User: Which surface of the target, a pyridoxamine 5'-phosphate oxidase N-terminal domain-containing protein, does this antibody Fv cover?

Target: MSSLDSILKNSLSQASPHTKEVYSQNPLTANEVIELANSRVLTLAATVRPDGRPHLSPTDLVVVDGVFYLGVDMSMARYRNLRQNPAVTVMLADGWKRQAILEGNADFLDMKSETARGVLEAQKKKYGWVTDALAEFRPAKAFTWKTK

Starting Fv: VH: DVQLQESGPSLVKPSQTLSLTCSVTGDFMGRFDLSWIRKFPGNRLEYMGYVEFDGETEYNPSLKSRISITRDTSKNQYYLDLNSVTTEDTATYYCANSGRYYWGQGTLVTVSA VL: DIVLTQSPATLSVTPGNSVSLSCRASQSPGIAFHWYQQKSHESPRLLIKATDFLMSGIPSRFSGSGSGTDFTLSINSVETEDFGMYFCQQSYDGSSTFGGGTKLEIK

Computed backbone of the complex, before any changes:
Amino acid sequence: MSSLDSILKNSLSQASPHTKEVYSQNPLTANEVIELANSRVLTLAATVRPDGRPHLSPTDLVVVDGVFYLGVDMSMARYRNLRQNPAVTVMLADGWKRQAILEGNADFLDMKSETARGVLEAQKKKYGWVTDALAEFRPAKAFTWKTK
Amino acid sequence: DVQLQESGPSLVKPSQTLSLTCSVTGDFMGRFDLSWIRKFPGNRLEYMGYVEFDGETEYNPSLKSRISITRDTSKNQYYLDLNSVTTEDTATYYCANSGRYYWGQGTLVTVSA
Amino acid sequence: DIVLTQSPATLSVTPGNSVSLSCRASQSPGIAFHWYQQKSHESPRLLIKATDFLMSGIPSRFSGSGSGTDFTLSINSVETEDFGMYFCQQSYDGSSTFGGGTKLEIK
Repeated sequence: MSSLDSILKNSLSQASPHTKEVYSQNPLTANEVIELANSRVLTLAATVRPDGRPHLSPTDLVVVDGVFYLGVDMSMARYRNLRQNPAVTVMLADGWKRQAILEGNADFLDMKSETARGVLEAQKKKYGWVTDALAEFRPAKAFTWKTK
Repeated sequence: DVQLQESGPSLVKPSQTLSLTCSVTGDFMGRFDLSWIRKFPGNRLEYMGYVEFDGETEYNPSLKSRISITRDTSKNQYYLDLNSVTTEDTATYYCANSGRYYWGQGTLVTVSA
Repeated sequence: DIVLTQSPATLSVTPGNSVSLSCRASQSPGIAFHWYQQKSHESPRLLIKATDFLMSGIPSRFSGSGSGTDFTLSINSVETEDFGMYFCQQSYDGSSTFGGGTKLEIK
């Protein structure tokens, strides 16, 4: 049982009746979420500005050994936002066909670590570029949808 | 391939506003943040600032009082306005994405009376 | 801002020899330290990101190293196409500054 399997199950069981009705129709499995995250689909990150306003921007996302990582350049607002508030929501969208909304926290890696080196190689392989910071993203809630 | 191209006047008079456009074509996947960088005579580079996907900006503090960077995502264009220019603003101006993987060819702007 | 000082200003080298270009920061930028090449009449080109991460399409004869305030770009067996300007840049914590450049020229 993966932690993502538990997150998907618990998110629905604890949701409001309306949310449960909407997101229980055609959910993604944990494996399907990972497969979507490994795709080059539209990936957005919502972070919290210092004044509490939402910030939304496209982001790099890679999965290494079942763990999600965000690529973040230190020059960007997303870096500053995550430094003062680790809360982040990630949306993966393959158009209208498949979507995943992952709510959780992200914490920066030690960029000299072996973990960070491996994540940078995965980022380079997926996107052809790298960032000068990386954050481990840990979902706590997930809501997913697909068409059939 | 992604291509960036600067355009605008090559000559601007002192005290006027320098206005440049960066046009982006090709497959610019996943990164809509755009920076402006200039290269002075003598090969000194200066980061000027950037604009994010959502329109938020960050500027070099030395320029903050007179710089404006904006975008029109429907045209895939980004704009630089630098107010109250002097001869010290003579430089080659480049646009580049935030990660600096793609650069325009640069455009020389001379500020002289 | 973090001031970057590149040395030497000019480096003359015979093709086939190896060189190292130095960049010293006034305070540590962590790993947010990058290297660019700019050939005559061309735009800058990112060679190395995050201290030592070689960009796709850049020959393996280029490498970066450093920690603290001292950073080095190494070119093993310089080729004629490598001549031009080299700039270091830091992007620590939202700032961005460039070094003054090193001109690599044929001896």

Model: Numbering each chain sequentially, it covers the target's Pro58, the Asp73 to Arg80 stretch, Met111, the helix from Arg117 to Lys124, and the Trp129 to Asp132 loop. All structures and outcomes here are model predictions, which real binding may not follow.

User: What comes of serine in place of heavy-chain Gly30, leucine in place of heavy-chain Phe53, aspartate in place of light-chain Ala50 and proline in place of light-chain Ser56?

Model: The calculation strongly disfavors this step, so the starting design remains the template. No reliable pose emerges. Ala50 packs against the target's Asp132, so aspartate there may be repelled, though no edit is isolated.

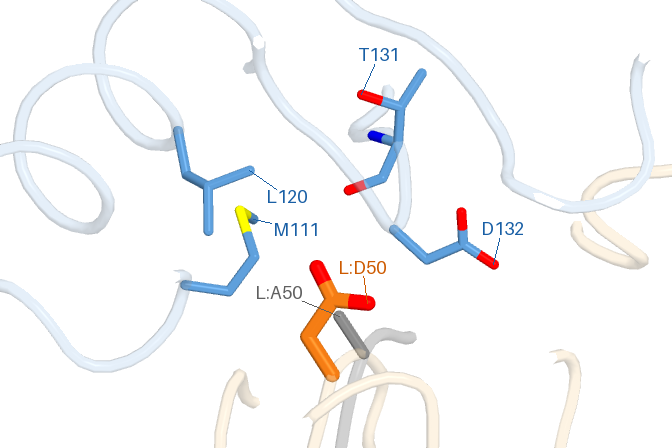
Aspartate in place of light-chain Ala50 near the target's Asp132, with the old side chain gray, the new orange and target residues blue. Each close-up shows one of several predicted models, with close polar atoms joined by dashes; the description keeps to bonds found in a majority of the models.

User: And tyrosine in place of light-chain Ile31?

Model: The modelled interaction gets stronger, and this becomes the template. In CDR-L1, isoleucine touches the target's Met111 and Asp132, while tyrosine lies against Met111 and Lys112. The ring probably suits their long side chains, despite backbone hydrogen bonds lost elsewhere.

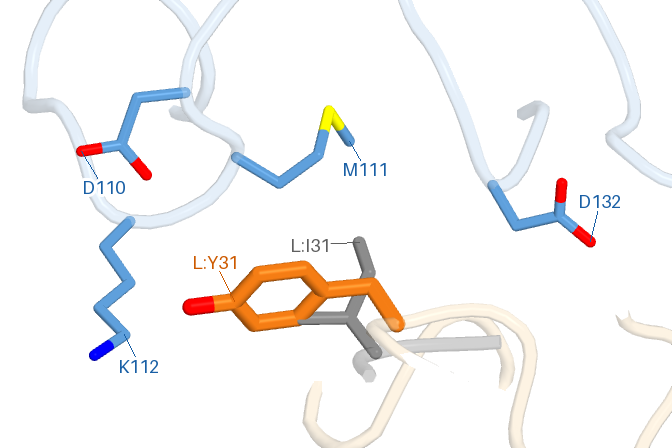
Tyrosine in place of light-chain Ile31, with the target's Met111, Lys112 and Asp132.

User: Isoleucine in place of heavy-chain Met29?

Model: The prediction hardly moves, so methionine stays. This CDR-H1 position loses its packing on the target's Arg40, apparently a dispensable contact.

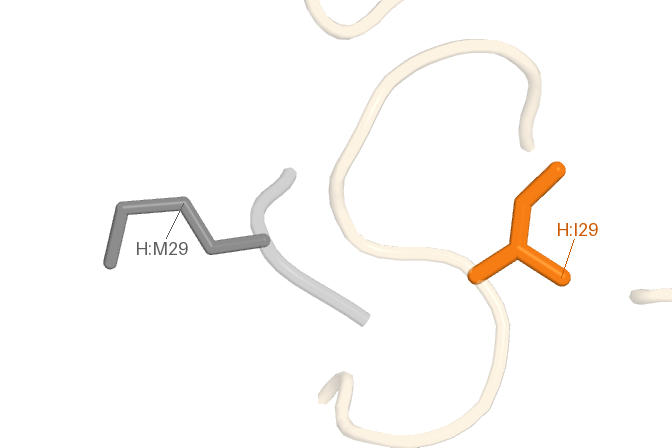
Isoleucine in place of heavy-chain Met29, with the old binder overlaid on the new pose.

User: What about tryptophan in place of heavy-chain Tyr50?

Model: The calculation is indifferent, and tyrosine stays. Both CDR-H2 rings rest on the target's Met76, but tryptophan trades a hydrogen bond to Ser75's backbone for packing. Heavy-chain Glu58 also loses its salt bridge to the target's Arg80.

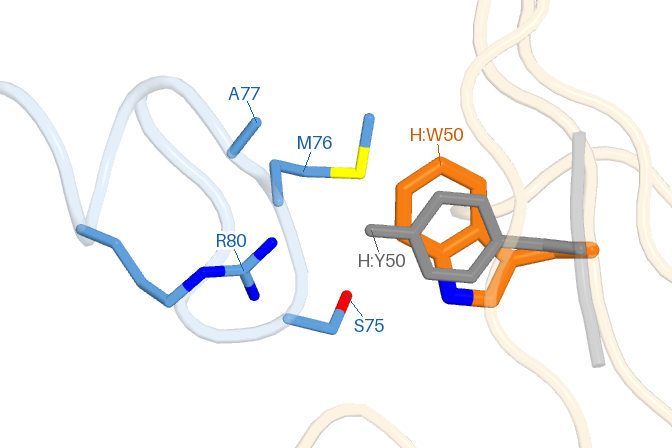
Tryptophan in place of heavy-chain Tyr50, beside the target's Ser75, Met76 and Arg80.

User: Phenylalanine in place of heavy-chain Met29, with histidine in place of heavy-chain Tyr101?

Model: The pair is favored by the calculation and joins the template. Phenylalanine leaves the target's Arg40 and only grazes Pro58. In CDR-H3, histidine packs on the target's Trp129, whereas tyrosine just brushes Gly128. That ring contact may help, but either edit could be responsible.

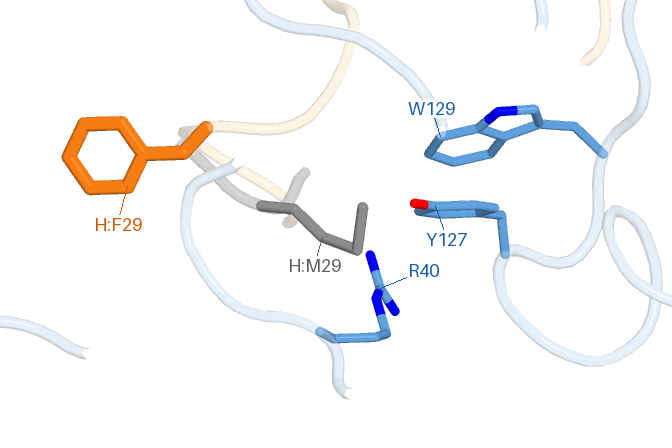
Phenylalanine in place of heavy-chain Met29, with the target's Arg40, Tyr127 and Trp129.

User: Serine in place of light-chain Gly94?

Model: The modelled interaction is much the same, and glycine stays. Either small CDR-L3 residue only skims the target's Ser75 and Arg80.

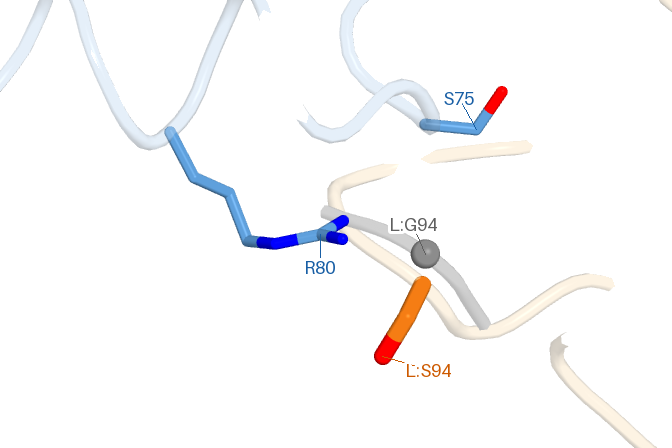
Serine in place of light-chain Gly94, near the target's Ser75 and Arg80.

User: How about leucine in place of heavy-chain Arg31, arginine in place of heavy-chain Ser98, arginine in place of light-chain Tyr92 and lysine in place of light-chain Gly94?

Model: Together they strengthen the modelled interaction, and all enter the template. Leucine packs on the target's Pro58, giving up arginine's salt bridge with Asp60 but escaping the like charge of Arg78. Heavy-chain Arg98 keeps serine's contact with the target's Met76 and adds a hydrogen bond to Ser75's backbone. Light-chain Arg92 rests on the target's Met74 as tyrosine does, and Lys94 reaches the target's Arg80 despite their matching charges. Heavy-chain Arg100 also settles on the target's Trp129. The credit belongs to the group.

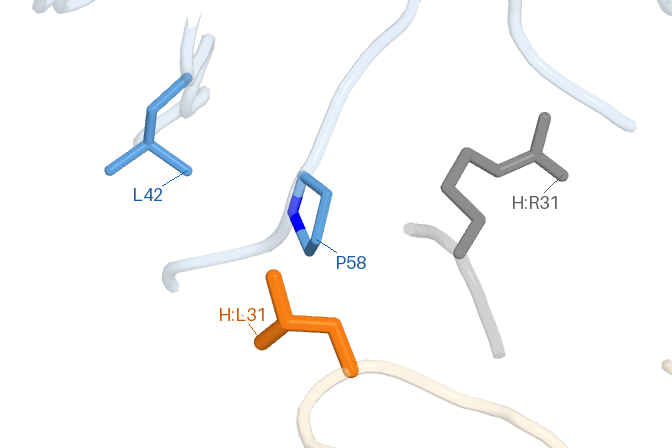
Leucine in place of heavy-chain Arg31 by the target's Leu42 and Pro58, with the old binder overlaid on the new pose.

User: Aspartate in place of heavy-chain Glu52?

Model: The calculation shows no real preference, so glutamate stays. In this template, neither CDR-H2 acid touches the target consistently.

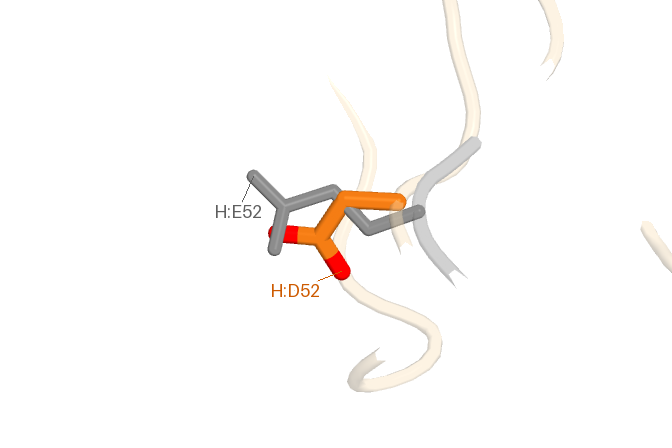
Aspartate in place of heavy-chain Glu52.

User: Lysine in place of light-chain Asp52?

Model: The modelled interaction gets weaker, and aspartate stays. This CDR-L2 acid forms a salt bridge with the target's Arg117. Lysine makes no lasting contact, probably because its positive charge cannot pair with arginine.

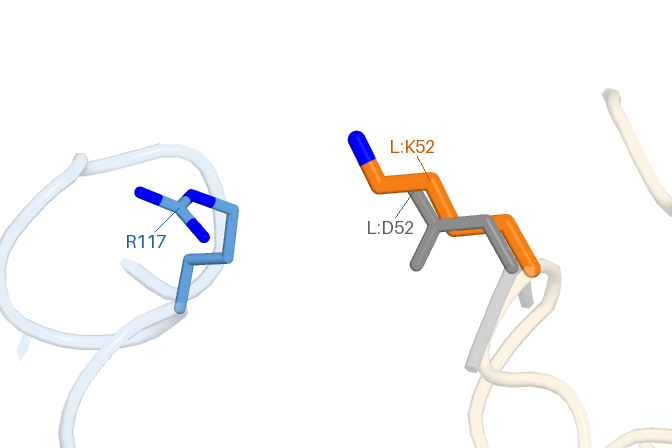
Lysine in place of light-chain Asp52, with the target's Arg117.

User: And isoleucine in place of light-chain Phe53?

Model: The predicted result is about level, so phenylalanine stays. Its ring spans the target's Leu120, Glu121, Lys124 and Val130. Isoleucine keeps only Leu120 and Val130, suggesting that this hydrophobic patch is the part that matters.

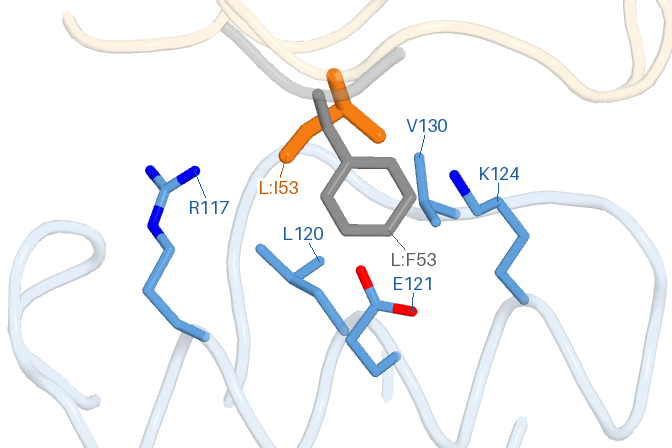
Isoleucine in place of light-chain Phe53, with the target's Leu120, Glu121, Lys124 and Val130.

User: What about valine in place of heavy-chain His101 and, on the light chain, glutamate in place of Tyr31, glycine in place of Ser91 and serine in place of Lys94?

Model: This step is disfavored by the calculation, and the template stands. Glutamate keeps the target's Met111 and forms a salt bridge with Lys112, but serine lets go of Arg80. Heavy-chain Arg98 also loses its hydrogen bond to the target's Ser75. Positions 101 and 91 make little contact before or after. The losses may outweigh the new charge pairing.

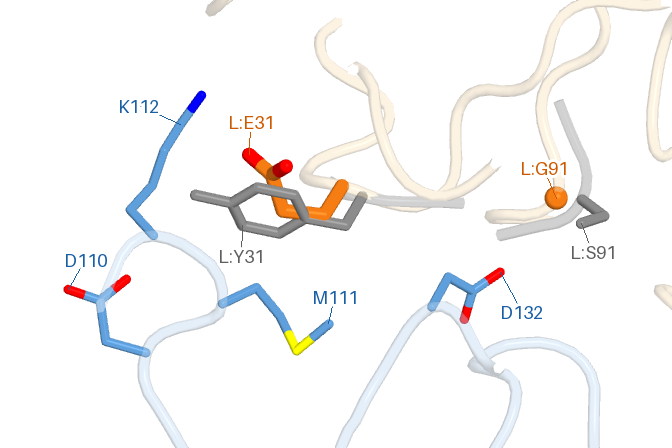
Glutamate in place of light-chain Tyr31 and glycine in place of light-chain Ser91, with the target's Met111, Lys112 and Asp132.

User: Arginine in place of heavy-chain Leu31, proline in place of heavy-chain Arg100, tyrosine in place of light-chain Phe53 and glycine in place of light-chain Ser91?

Model: A weaker modelled interaction results, so none is kept. Arginine regains the target's Asp60, tyrosine hydrogen-bonds to Glu121, and glycine changes little. However, proline loses the packing on Trp129, and light-chain Lys49 loses its hydrogen bond to the target's Val130. A disturbed hold on that loop is one possible cause, although heavy-chain His101 gains contacts there.

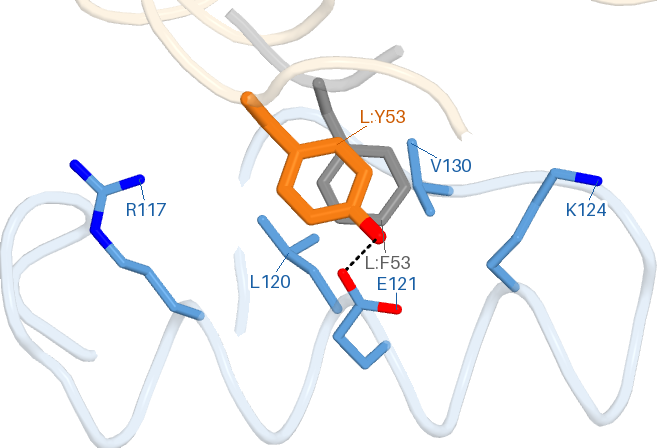
Tyrosine in place of light-chain Phe53, with the target's Leu120, Glu121 and Val130.

User: On the light chain, phenylalanine in place of Tyr31, leucine in place of Ala32, glutamate in place of Asp52 and lysine in place of Ser56?

Model: The calculation heavily disfavors them, and the template is unchanged. With no dependable pose, new contacts cannot be read. Ala32 sits against the target's Met74 and Asp132, so leucine may crowd them.

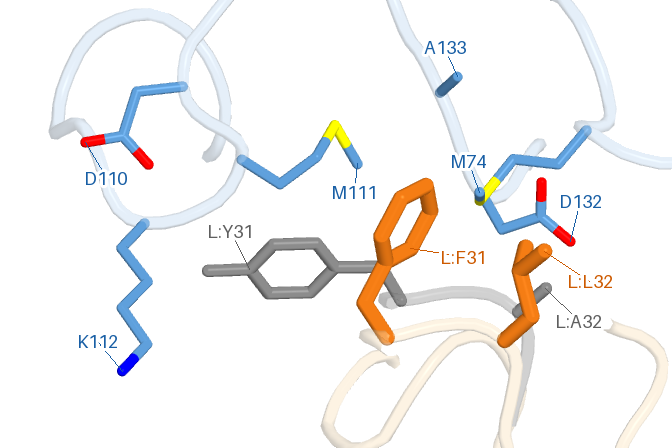
Phenylalanine in place of light-chain Tyr31 and leucine in place of light-chain Ala32, overlaid on the earlier pose near the target's Met74, Met111 and Asp132.

User: Also on the light chain, tryptophan in place of Pro29, isoleucine in place of Tyr31, isoleucine in place of Lys49 and glutamine in place of Asp93?

Model: The modelled interaction gets far weaker, and the template holds. The pose shifts, with positions 29 and 31 off the target and glutamine against its Arg80. Framework Lys49 forms a salt bridge with the target's Asp73 and a hydrogen bond to Val130's backbone. Isoleucine can make neither, which plausibly contributes.

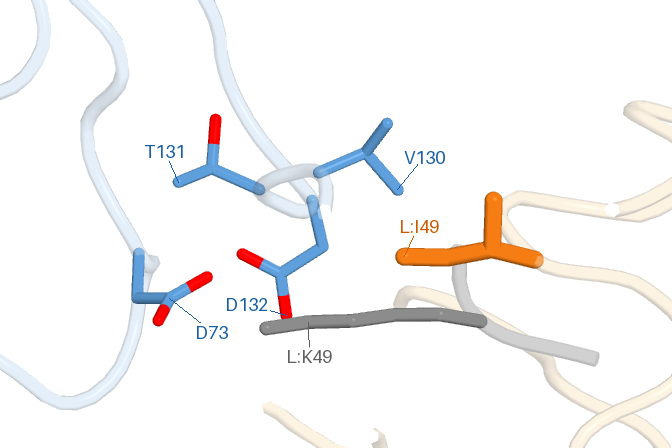
Isoleucine in place of light-chain Lys49, with the target's Asp73, Val130, Thr131 and Asp132.

User: Which design comes out best, and what does this target want?

Model: The calculation favors the current template far above the start and is confident of its interface. It carries heavy-chain Phe29, Leu31, Arg98 and His101, and light-chain Tyr31, Arg92 and Lys94.

Final Fv: VH: DVQLQESGPSLVKPSQTLSLTCSVTGDFFGLFDLSWIRKFPGNRLEYMGYVEFDGETEYNPSLKSRISITRDTSKNQYYLDLNSVTTEDTATYYCANRGRHYWGQGTLVTVSA VL: DIVLTQSPATLSVTPGNSVSLSCRASQSPGYAFHWYQQKSHESPRLLIKATDFLMSGIPSRFSGSGSGTDFTLSINSVETEDFGMYFCQQSRDKSSTFGGGTKLEIK

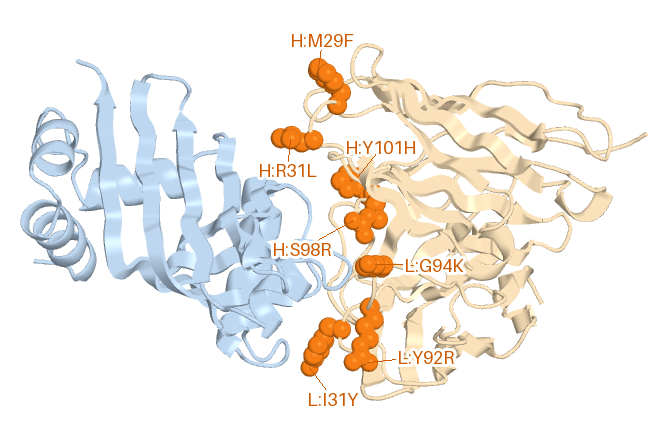
The final complex, with the target pale blue, the binder pale orange and changed side chains as orange spheres.

On the light chain, the predictions favor tyrosine at 31 against the target's Met111 and Lys112, an acid at 52 facing Arg117, and a hydrophobic residue at 53 over Leu120 and Val130. Evidence from grouped edits is less certain. It supports light-chain Lys49 by the target's Asp73, heavy-chain Leu31 and Phe53 on its Pro58, and heavy-chain Arg98 and Arg100 reaching its Ser75 and Trp129. The predictions argue against a positive charge at light-chain 52 and, more tentatively, against bulk or acid at light-chain Ala32 and Ala50, beside the target's Asp132.